Q: The target is a MarR-family DNA-binding transcriptional regulator from Pseudomonadota.

Target sequence: METLAFSLMDVASLLEKRFDRSLSAVRGVSLGEYRLLRSLSAFPQARATRVDLARAVGLTPSAVTRALKPLEKLGFVTTEKSDRDARQSLAKLAPAGETLLSDAAGVVADVAAGLPQTTVTVEQLDALYRGLGGQSRQKSEVAA

Starting minibinder: SAEDRAAERRIRRYQFDAVELLGELDGDDSPDSVREHGRAIAAAVQAMLARGMSLGEVADAMRDEVDELRRQ

Here is the predicted structure of the unmutated complex.
Amino acid sequence: METLAFSLMDVASLLEKRFDRSLSAVRGVSLGEYRLLRSLSAFPQARATRVDLARAVGLTPSAVTRALKPLEKLGFVTTEKSDRDARQSLAKLAPAGETLLSDAAGVVADVAAGLPQTTVTVEQLDALYRGLGGQSRQKSEVAA
Amino acid sequence: SAEDRAAERRIRRYQFDAVELLGELDGDDSPDSVREHGRAIAAAVQAMLARGMSLGEVADAMRDEVDELRRQ
């Protein structure tokens, strides 16, 4: 099990590097920024407090605030005041951010198509994910 | 269309190649540098589209840019 665990971590690192390089080169966003925008888009009205967004992506609220600053400067995210609590600010995905996510889908598909073929299946990885206590993974899974 | 999707793939490939070549010329392939070059080139592509160039014309223009960078 030790060898398997470290092998999975090494493979994940190589995958992240490939996706990050292509997203950075073609769309000027990091993989981390892409994941943050994608998570934001999944909230109702594509709006979330920094606390809720941080929980969704596994970061601290301060790390989310730091990551959102350059995305705001680029016009991908805006800040709004909450209707329910004017002391809270909401991050909202801007139309340019929606376009970026749509355009990034092509980059992601290109990288995925260039990956080496493997006998490893999504089911095997999902079984391991669940066995490790993975419960927050977002699913559009439909029974076959 | 199939032609549009093929042209989009060509543009993305040329964008990637151009950024890689700029990093080689600058001697800086850091993630920050790659993202900055990527944003600049993506903005140039959007400007071509905004001027009314077709996806095929943009792909050809990007190919020419990559070819020029390779000569340097």

A: All structures and binding effects here are computed, and none has been measured.

Q: What does R39V do to the binder?

A: Predicted binding is greatly reduced. Arg39, on the binder's second helix, hydrogen-bonds to the backbone of target Gly28 and rests against that residue and Leu74. Valine is short and has no side-chain donor, which probably explains why the complex can no longer be modelled reliably.

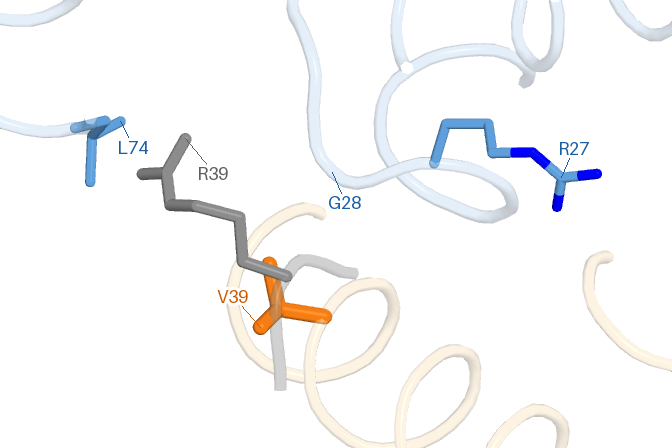
R39V near target Arg27, Gly28 and Leu74, with the old side chain gray, the new one orange and target residues blue. Only one of the repeated predictions is pictured each time, with dashes for its possible hydrogen bonds; the text counts only contacts that most of the models share.

Q: And R12W+E20L, on the first helix?

A: This candidate is a poorer predicted binder. Trp12 keeps the contacts with target Val26, Gly106 and Val107 but loses Arg12's salt bridge to Asp110, which binder Arg9 takes up. Leu20 gives up Glu20's salt bridge to target Arg21. Elsewhere, binder Gln15 loosens against target Val26, and binder Asp29 loses its backbone hydrogen bond to Arg21. Either swap could be responsible.

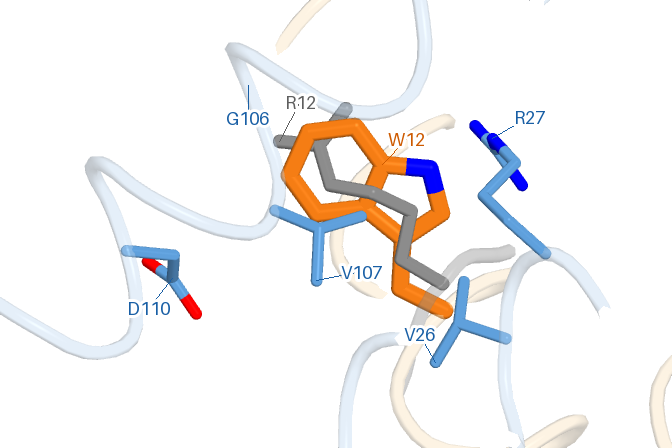
R12W with target Val26, Arg27, Gly106, Val107 and Asp110.

Q: What about D4R+E68A?

A: The calculation favors it, and it becomes the template, the design that further swaps are made on. Neither position, on the first and third helices, engages the target consistently before or after. The binder becomes less negative, but the contacts don't explain the gain.

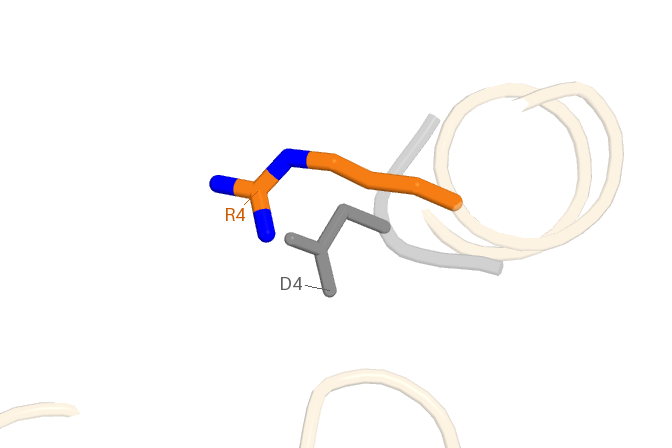
D4R, with no target residue close enough to draw.

Q: How does E20D+V34L fare?

A: It is strongly disfavored by the calculation. Asp20 still pairs with target Arg21, but where Val34 on the second helix sits snugly against target Ser24 and Ala25, leucine only grazes them. Binder Asp29 loses its backbone bond to Arg21, while binder Arg35 gains a hydrogen bond to Ser24. A shorter acid or a bulkier hydrophobe may shift the fit.

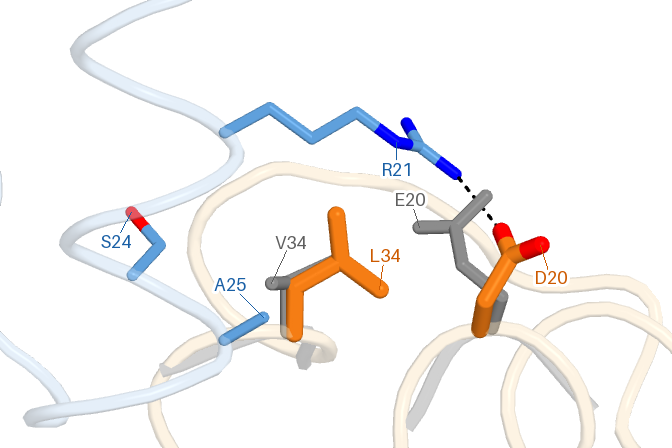
V34L and E20D with target Arg21, Ser24 and Ala25.

Q: What happens with V19I+R39V?

A: Predicted binding is sharply reduced, with no dependable placement on the target. Binder Val19's contact with target Ala25 and Arg39's bond to target Gly28 are both at stake. R39V is already very costly alone, so this says little about isoleucine at 19.

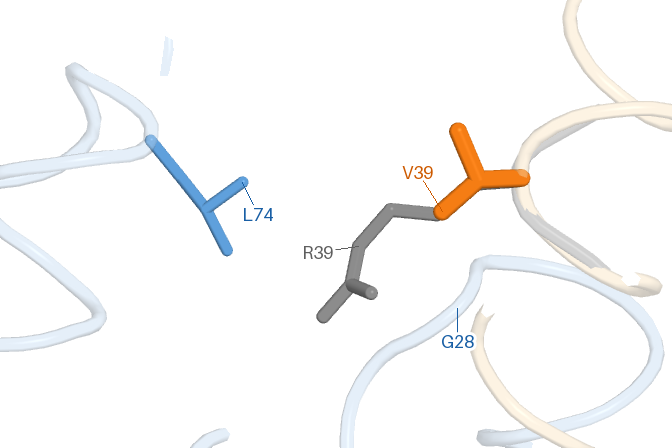
R39V laid onto the earlier design's pose, with target Gly28 and Leu74.

Q: And F16S+R35Q?

A: That is a much poorer predicted binder, and its position is uncertain. In the template, Phe16 covers target Arg21, Ser22 and Ala25, while Arg35 lies along target Ser24, Gly28, Val29 and Ser30. Serine removes the ring and glutamine shortens the reach, so lost surface coverage is a plausible cause.

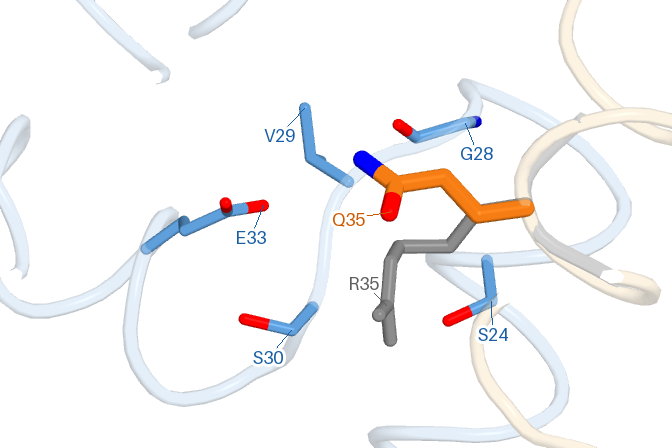
R35Q laid onto the earlier design's pose, with target Ser24, Gly28, Val29, Ser30 and Glu33.

Q: What does E65R do?

A: Predicted binding is essentially unchanged, so the swap is not kept. Neither glutamate nor arginine at this third-helix position makes lasting contact with the target.

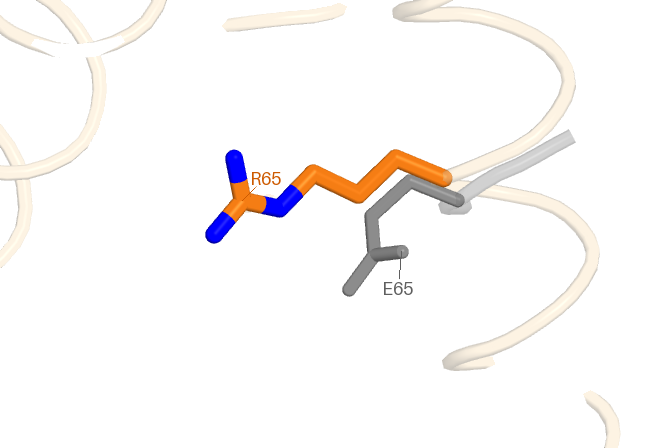
E65R, with no target residue within drawing range.

Q: How about R9F+R12K?

A: The calculation strongly disfavors the pair. Phe9 leans on target Asp110, which Arg9 only brushes, but offers it no charge. Lys12 keeps the Asp110 salt bridge and the Val26 contact, yet loses target Gly106 and Val107. Binder Gln15 gains a hydrogen bond to target Arg27. Arginine's broad tip may matter beyond its charge, though Phe9 could also be the problem.

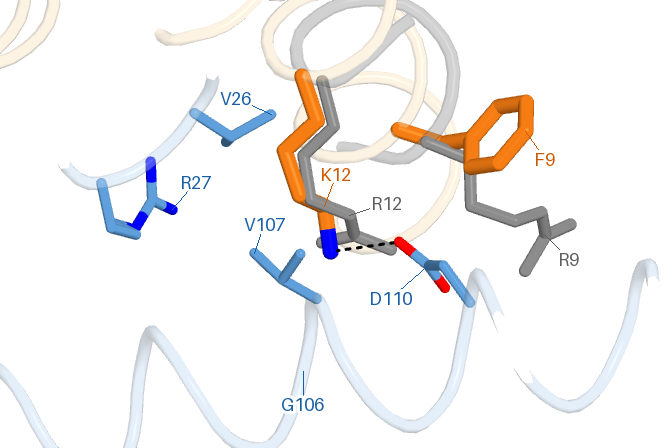
R12K and R9F with target Val26, Arg27, Gly106, Val107 and Asp110.

Q: What comes of V34Y+R35W?

A: A far poorer predicted binder results, without a trustworthy model of the complex. Binder Val34 and Arg35 lie against small target residues, including Ser24, Ala25 and Gly28. Bulky rings may not fit where the backbones come this close.

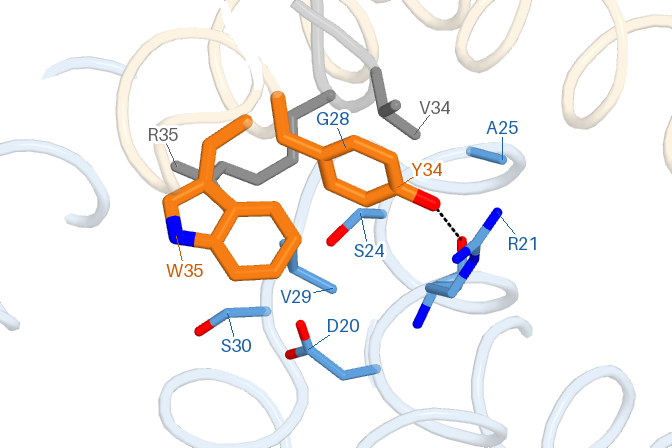
R35W and V34Y with target Asp20, Arg21, Ser24, Ala25, Gly28, Val29 and Ser30.

Q: And E20D+R39H?

A: Predicted binding is again greatly reduced, and the binder's placement is unresolved. Aspartate shortens the partner of target Arg21, and histidine may not reach the target Gly28 backbone as Arg39 does. The loss at 39 would fit the R39V result, but E20D may contribute.

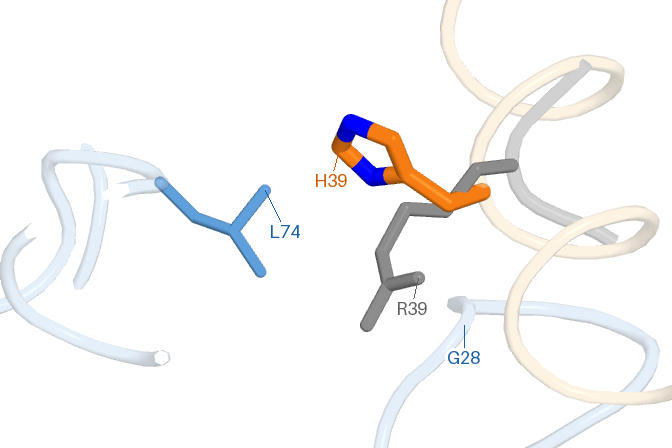
R39H with target Gly28 and Leu74.

Q: What about R12F+V34R?

A: It is heavily disfavored by the calculation, which finds no convincing arrangement. Phenylalanine cannot replace Arg12's salt bridge to target Asp110, and arginine brings length and charge to Val34's close fit against target Ser24 and Ala25. Their effects can't be separated.

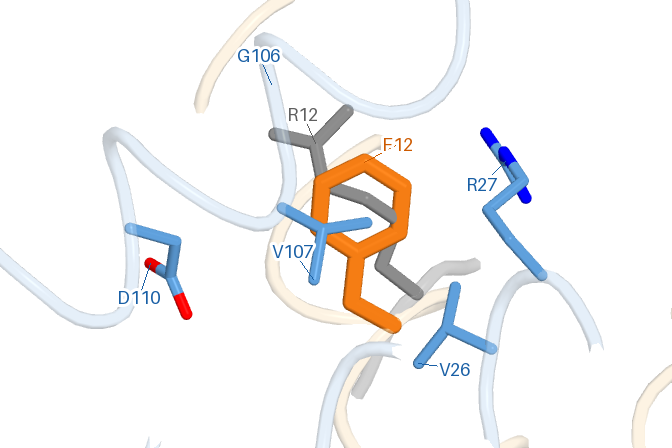
R12F with target Val26, Arg27, Gly106, Val107 and Asp110.

Q: What does A42L do?

A: Predicted binding is improved, and Leu42 joins the template. Alanine at this second-helix position only skims target Val26, whereas leucine settles against target Arg27. Arginine's stem is hydrocarbon, so the longer side chain probably adds useful nonpolar contact.

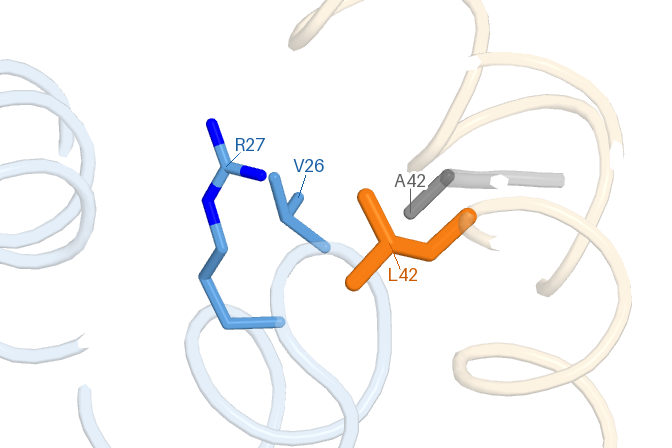
A42L with target Val26 and Arg27.

Q: And E57Q?

A: Predicted binding stays about level, and the template keeps Glu57. The swap removes a third-helix charge, but neither side chain holds a contact with the target.

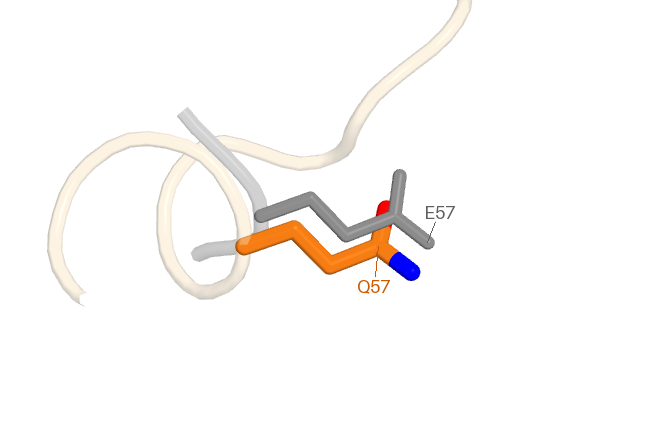
E57Q, with no target residue near enough to show.

Q: How does G23A+E65R fare?

A: It is a better predicted binder, and both swaps enter the template. Gly23 on the first helix makes no regular target contact, while Ala23 lightly meets target Arg21, and binder Asp29 gains a salt bridge to that arginine. Position 65 stays out of the interface. Since E65R alone was neutral on an earlier template, G23A is the likelier cause, perhaps by steadying the helix ahead of the Asp29 loop.

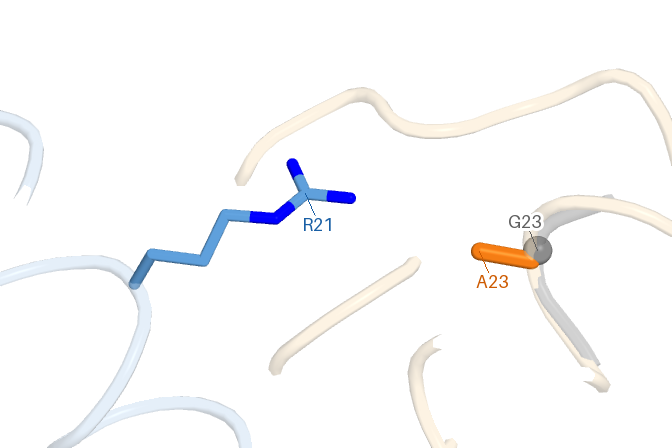
G23A with target Arg21.

Q: What happens with Q15A+A23Y?

A: The calculation strongly disfavors it and cannot place the binder with any certainty. Gln15 rests on target Val26 and hydrogen-bonds to its backbone, a bond alanine's side chain cannot make. Tyrosine may also crowd target Arg21, which Ala23 just reaches. Either could account for the loss.

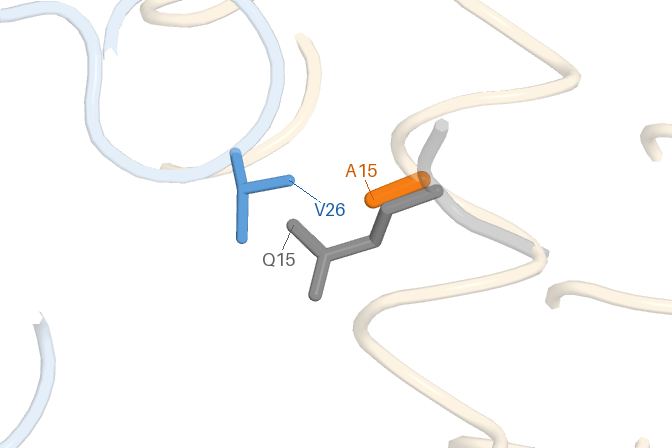
Q15A with target Val26.

Q: And L42I?

A: Predicted binding is reduced, so Leu42 stays. Isoleucine keeps the contact with target Arg27 and adds Val26, so the contacts don't explain the drop. Its branch near the backbone may suit the helix less well than leucine's shape does.

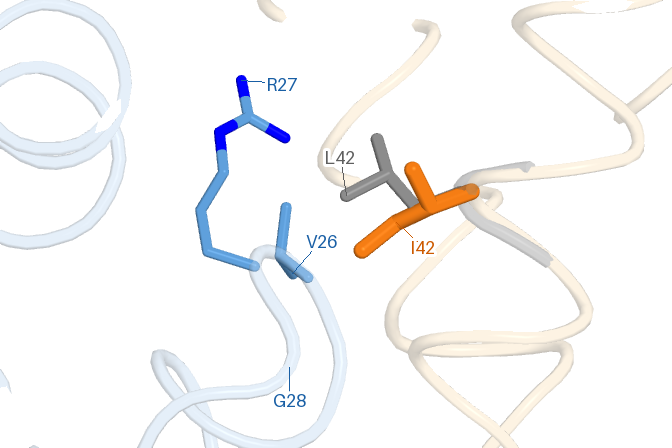
L42I with target Val26, Arg27 and Gly28.

Q: Which design is best overall?

A: The one carrying D4R+G23A+A42L+E65R+E68A. It is a much better predicted binder than the start, with a confidently modelled interface.

Its sequence: SAERRAAERRIRRYQFDAVELLAELDGDDSPDSVREHGRAILAAVQAMLARGMSLGEVADAMRDRVDALRRQ

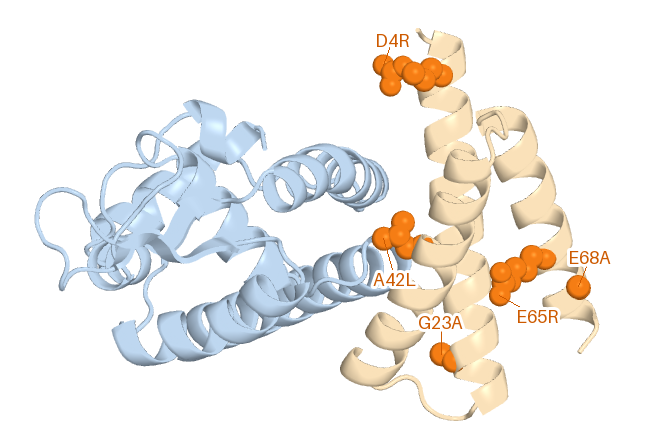
The final complex, with the target pale blue, the binder pale orange and side chains that differ from the start as orange spheres.

Q: What does this target want from a binder?

A: The predictions favor close coverage of the target stretch from Arg21 to Ser30, with polar anchors around it. On the binder, they favor arginine at 39 for the Gly28 backbone and leucine at 42 against Arg27, the preferences shown by single swaps.

The rest comes from paired swaps and is less certain. The calculation prefers binder Arg12 for target Asp110 and the nearby Val26, Gly106 and Val107, and binder Gln15 for the Val26 backbone. Binder Glu20 and Asp29 supply negative charge for target Arg21, with a small alanine at 23 beside it. Binder Phe16, Val19 and Val34 surround target Ala25, and the long Arg35 spans the target's Gly28 to Ser30 loop.

The predictions argue against shortening the binder's interface arginines, removing its salt bridges or backbone hydrogen bonds, adding bulk at 23 or 34, and putting isoleucine at 42.